The target was the YdgH/BhsA/McbA-like domain-containing protein of Thorsellia anophelis.

Target sequence: MNFFKIGLVMALTFMFSSVWAAELVEVQNGQRIGSIVESSHNGIEEGLARIAIQADEMGGKSYRITGINDNENGSFNIFAEVYR

Starting minibinder sequence: PSEEDLKKIEELRKELKEMVKKELKKLKDVPAEEAFDFIMEVAGKAKKILKENKPLMKKLKEPAAKLEAELIKMMLDAYEAKNQ

Co-folded model of the target and the binder:
Amino acid sequence: MNFFKIGLVMALTFMFSSVWAAELVEVQNGQRIGSIVESSHNGIEEGLARIAIQADEMGGKSYRITGINDNENGSFNIFAEVYR
Amino acid sequence: PSEEDLKKIEELRKELKEMVKKELKKLKDVPAEEAFDFIMEVAGKAKKILKENKPLMKKLKEPAAKLEAELIKMMLDAYEAKNQ
Repeated sequence: MNFFKIGLVMALTFMFSSVWAAELVEVQNGQRIGSIVESSHNGIEEGLARIAIQADEMGGKSYRITGINDNENGSFNIFAEVYR
Repeated sequence: PSEEDLKKIEELRKELKEMVKKELKKLKDVPAEEAFDFIMEVAGKAKKILKENKPLMKKLKEPAAKLEAELIKMMLDAYEAKNQ
């Protein structure tokens, strides 16, 4: 996935984040309570959606995507911080 | 998850994918500089339907996350096709 598509993916993820209890934010807006590493093998968007679930299960109010690593084999590693 | 809940989320998936597919077909008639805003409007319509089904989404988090990812992928693919 090129960097142009990452911007659109993030915008769409922000749009849908209000459906979930834990909201995607661009900056730390609370106490950091943990981190997530998610491997996505079927599109980056699936990994991003799963991170929202994990942030909610950790008791997070919000989370921030801190990194995306393209493994160059169709998979991605996505990194997030979770806040309360 | 109950068989009834799985049926309900499959029906929601079909409804959302059909609506998004129909809206995204209009993208060929939208000027390129308006494509991003148009896609965000489609995402807004999808978000409204997802919010109307929030209890089901929270009950079936994994299928709900996959549905969100499918909708985002449809929008990403349409945007890429428009900007080629």

All structures and binding effects described here were computed, and confirming them would take experiments.

The first step gave a binder carrying K58D and E68A, which matched the starting design in predicted binding. In the binder's third helix, E68 had contacted target F16 and A49 and hydrogen-bonded to W20. Alanine gave up that bond and A49 but lay against both aromatic residues, suggesting that the bond was dispensable. Position 58 remained marginal to the interface, and the starting design stayed the current lead.

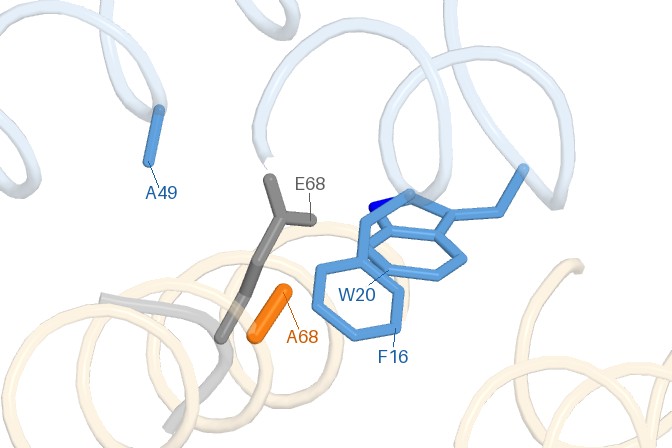
Binder edit E68A beside target F16, W20 and A49, with the old side chain gray, the new one orange and the target's residues blue. In every panel, a dashed line is a polar contact in that particular model; the discussion ignores those that don't recur across predictions.

With A65Y and A69L, the modelled interaction was undisturbed. Both larger side chains met the same target residues as the alanines had: A49 and I53 for position 65, E45 and E46 for position 69. This stretch of the third helix apparently accommodated bulk without profiting from it, and neither edit was kept.

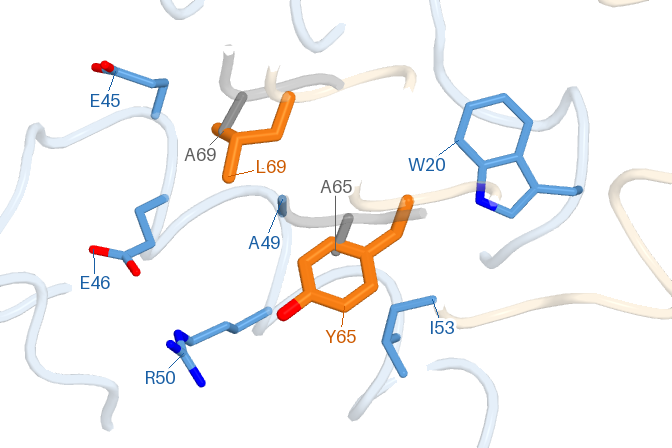
Binder edits A65Y and A69L near target E45, E46, A49 and I53.

The G44V variant was predicted to bind about as well as the current lead and was set aside. Valine, in the second helix, rested against target M15, which glycine had only grazed. Losses elsewhere may have offset this, since binder A43 and M75 left target F16 and binder K47 lost its hydrogen bond to target S18.

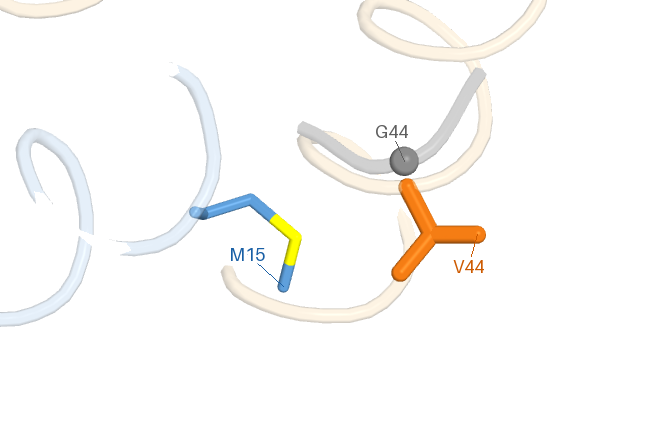
Binder edit G44V beside target M15.

The complex with the K47R and E68K variant was computed to be about as tight as that of the current lead, which was retained. Arginine preserved lysine's contacts with target M15, F16 and S18 and added a hydrogen bond to the M15 backbone. Binder K68, like alanine before it, lay against target F16 and W20 without the hydrogen bond, so a negative charge there seemed unnecessary.

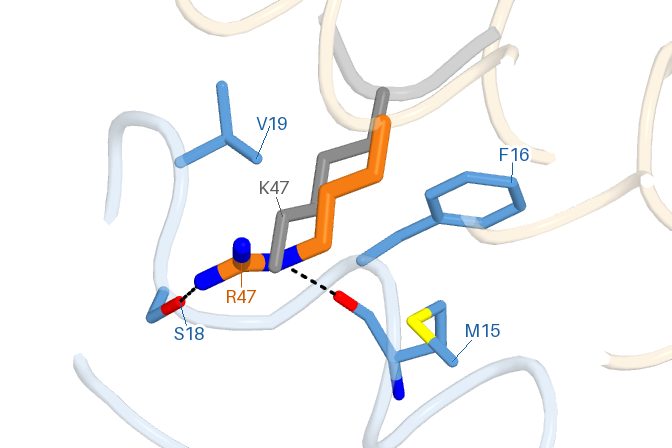
Binder edit K47R with target M15, F16, S18 and V19.

Carrying K47V and K61F, the binder fell short of the current lead in predicted binding. V47 still touched target M15 and F16 but could not hydrogen-bond to S18, while F61 added target W20 and E57 to the existing I53 contact. Removing either lysine could have been responsible, and the wider reach of phenylalanine did not rescue the pair.

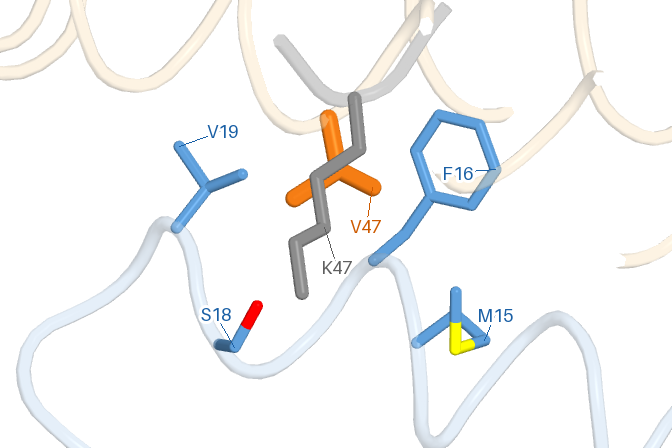
Binder edit K47V with target M15, F16, S18 and V19.

A43L and K51H together undermined the modelled interaction. In the second helix, A43 had touched only target F16, whereas leucine also reached L12 and M15. Histidine largely gave up lysine's contact with target V19, and binder L50 lost V19 too, while binder F36 and M40 left target A11. The larger leucine may have shifted the helix, although its effect was not separated from that of K51H.

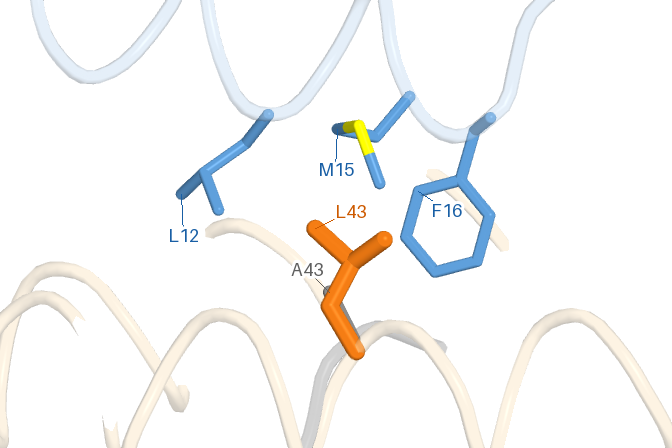
Binder edit A43L among target L12, M15 and F16.

The E62D variant was expected to bind about as well as the current lead and was not adopted. Aspartate maintained the salt bridge that glutamate had made with target R50, suggesting that either acidic side chain was long enough.

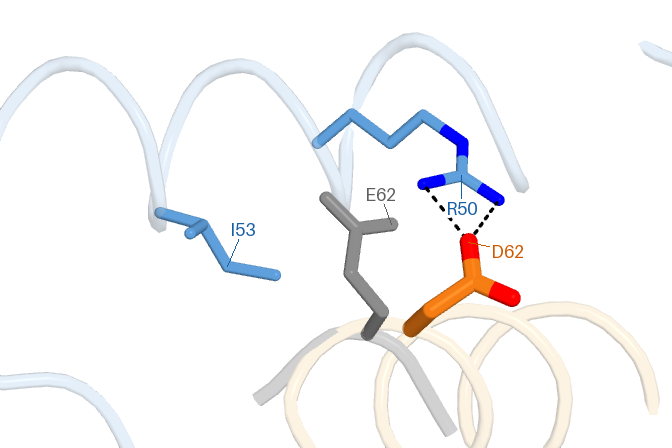
Binder edit E62D near target R50 and I53.

With K54R and L76V, the predicted complex was tighter than that of the current lead. Binder K54 had only skimmed the target loop at S18 and V19, whereas arginine hydrogen-bonded to the backbone of both. In the third helix, L76 had contacted target L8, V9 and L12, and the smaller valine met K5 and L8. Either the loop bonds or a better fit against the target helix could explain the gain, which came even though binder K47 lost its bond to target S18. Both edits were carried forward.

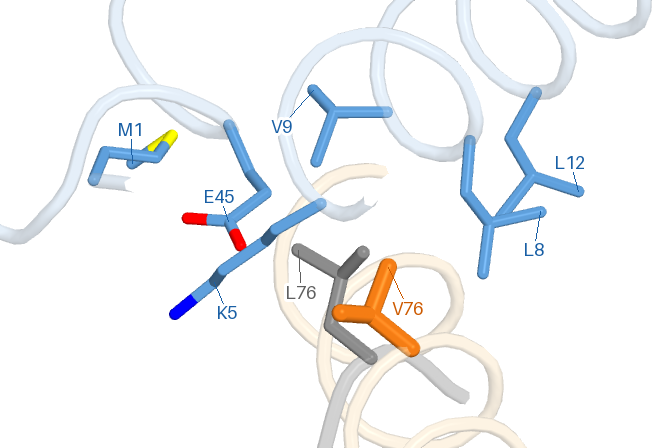
Binder edit L76V near target K5, L8, V9 and L12.

A binder carrying A64G equalled this new lead in predicted binding and did not replace it. Removing the methyl group nearly abolished the position's contact with target W20, which implied that the contact contributed little.

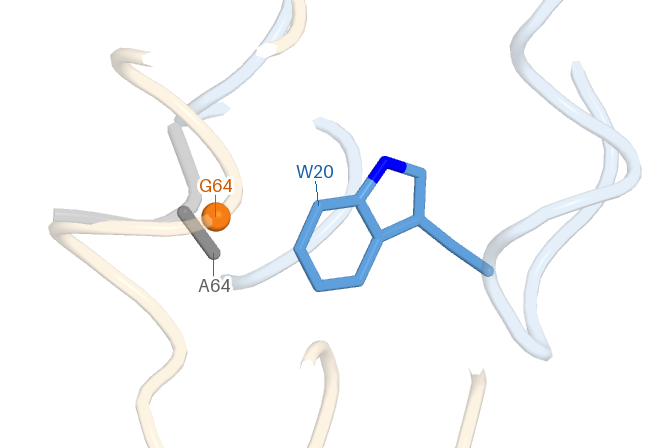
Binder edit A64G beside target W20.

Under K47I and I72L, the computed interaction weakened. I47 retained lysine's contacts with target M15 and F16, while L72 kept target F16 and E45 but lost L12. Binder A43 and A46 also parted from target F16. A poorer fit on this hydrophobic surface and the lost charge at position 47 were both plausible causes.

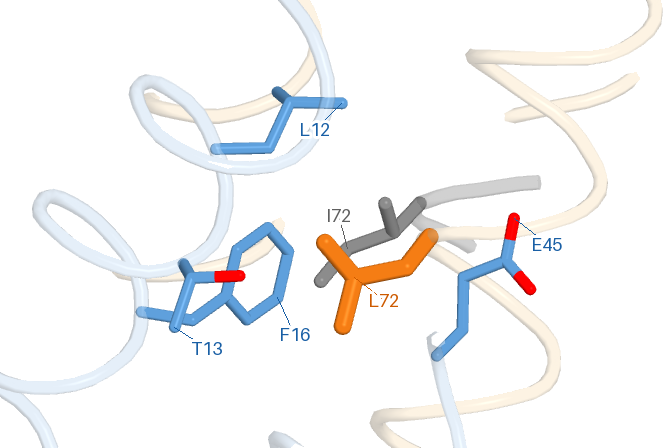
Binder edit I72L among target L12, T13, F16 and E45.

The K47L and A69R variant was predicted to bind far worse than the current lead. Both positions kept their target partners, M15 and F16 for 47 and E45 and E46 for 69, so their own contacts did not explain the drop. Arginine formed no salt bridge despite its acidic neighbours. Elsewhere, binder R54 lost its bond to the target V19 backbone and binder E62 its salt bridge with target R50, perhaps reflecting a shifted binder.

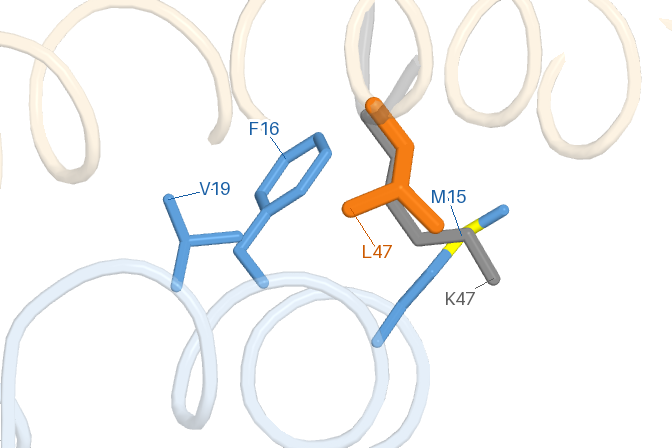
Binder edit K47L near target M15, F16 and V19, with the old binder laid onto the new pose.

For the A43K and V76M variant, the modelled complex was far weaker than that of the current lead. A43 had contacted target F16, and V76 target K5 and L8, but the edited binder could not be placed reliably, leaving its contacts unknown. A long, charged lysine would plausibly suit the hydrophobic site around F16 poorly, though methionine could also have contributed.

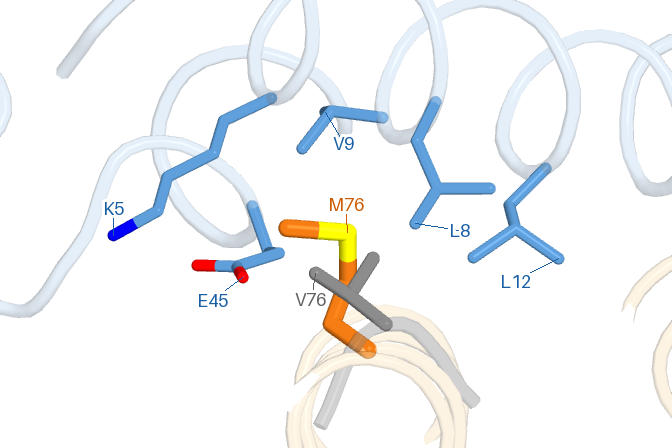
Binder edit V76M near target K5, L8, V9 and L12.

The binder bearing K47H and V76K underperformed the current lead in predicted binding. Histidine kept target M15 and F16 and added hydrogen bonds to S18 and the M15 backbone. K76 exchanged target K5 and L8 for V9 and a salt bridge with E45. These polar gains apparently did not offset lost hydrophobic contacts, including those of binder M40, A43 and L50 with target M15, F16 and V19, respectively.

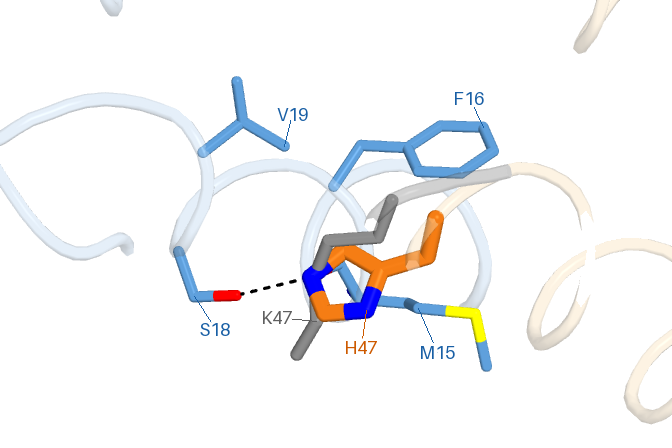
Binder edit K47H with target M15, F16, S18 and V19.

A64G and K66L together reinforced the predicted interaction, and both entered the current lead. Binder K66 had scarcely reached target E46 and R50, whereas leucine settled against E46, and binder K73 gained a salt bridge to that glutamate. Glycine again withdrew from target W20. Because A64G alone had been neutral on the same lead, K66L was the likelier source of the gain, perhaps by covering the nonpolar stem of E46.

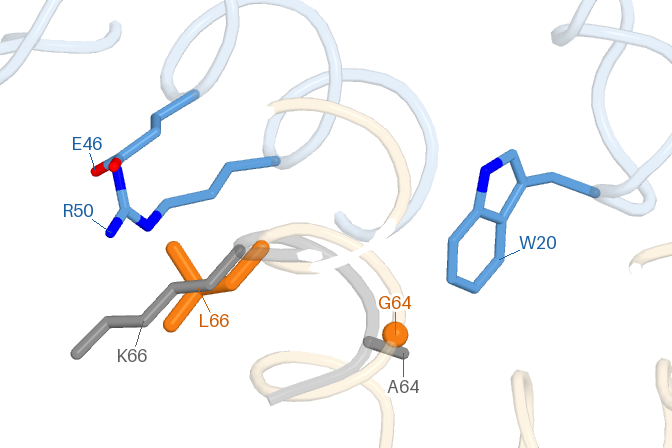
Binder edits K66L and A64G with target W20, E46 and R50.

The L66A and E80D variant was computed to bind worse than the current lead. Alanine made no lasting target contact in place of leucine's with E46, and the salt bridge from binder K73 disappeared. D80 stayed against target K5 and gained a salt bridge to it. The pattern fitted a useful role for L66, although this step did not isolate it.

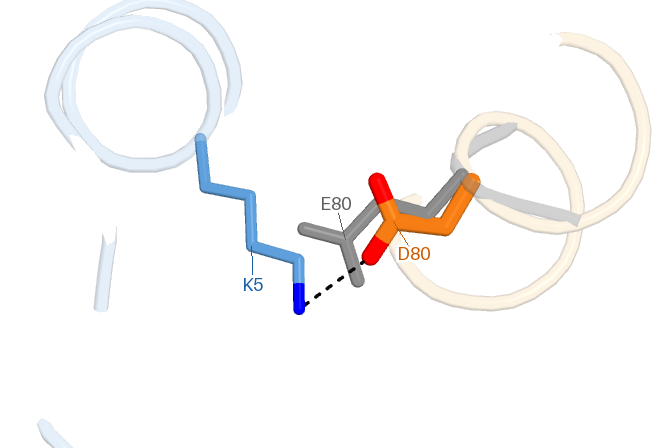
Binder edit E80D beside target K5.

The complex with the E68V variant was predicted to be tighter than that of the current lead, and the edit was kept. Glutamate had touched target F16 and hydrogen-bonded to W20, whereas valine made nonpolar contact with both. Alanine and lysine had reached the same pair without benefit, albeit alongside other edits on an earlier lead, so valine's compact, branched shape may have filled the space better. Binder R54 lost its loop hydrogen bonds, while binder K47 and K58 gained bonds to the backbone of target M15 and S18, respectively.

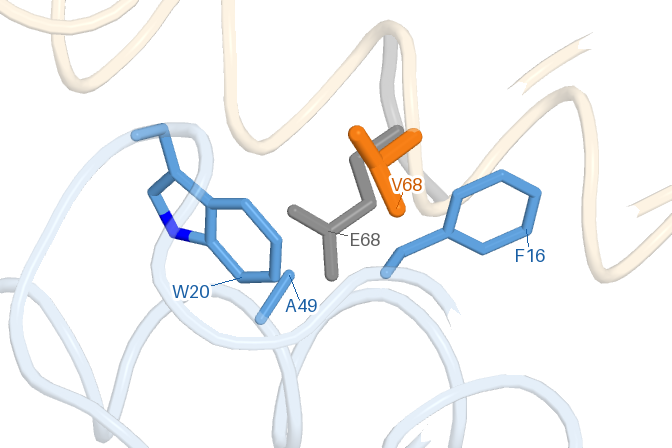
Binder edit E68V beside target F16, W20 and A49.

The best design overall combined K54R, A64G, K66L, E68V and L76V. It was predicted to bind far better than the starting design, with a confidently modelled interface.

Final sequence: PSEEDLKKIEELRKELKEMVKKELKKLKDVPAEEAFDFIMEVAGKAKKILKENRPLMKKLKEPGALLVAELIKMMVDAYEAKNQ

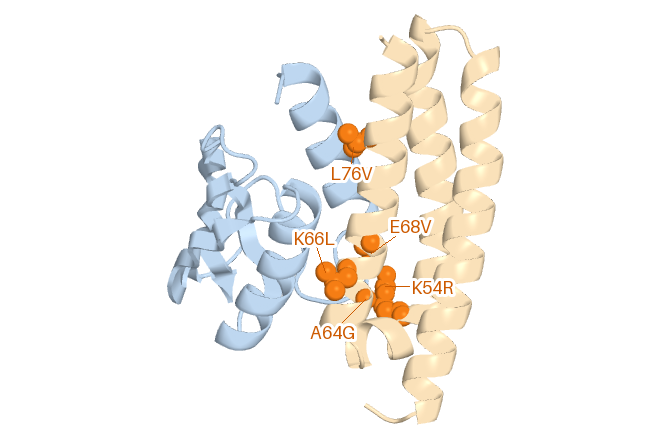
The whole final complex, with the target pale blue, the binder pale orange and the side chains that differ from the start as orange spheres.

Taken together, the predictions favored a binder whose second and third helices covered the target's hydrophobic run of L8, L12, M15, F16, V19 and W20. Binder F36, M40, A43, L50, M57, I72 and M75 supplied much of that surface. Valine was favored at 68 against the aromatic pair, and leucine probably at 66 against target E46, while R54 and V76 were supported only jointly. Acidic side chains at binder 62 and 80 paired with target R50 and K5.

The predictions also favored a long, positive side chain at binder 47, alanine at 43 and a compact hydrophobic residue at 76. They argued against valine, isoleucine, leucine or histidine at 47, leucine or lysine at 43, and methionine or lysine at 76, although each was tried only with a second edit. Extra bulk at 44, or at 65 and 69 together, brought no predicted gain, and new polar bonds were no assurance of one when the hydrophobic contacts loosened.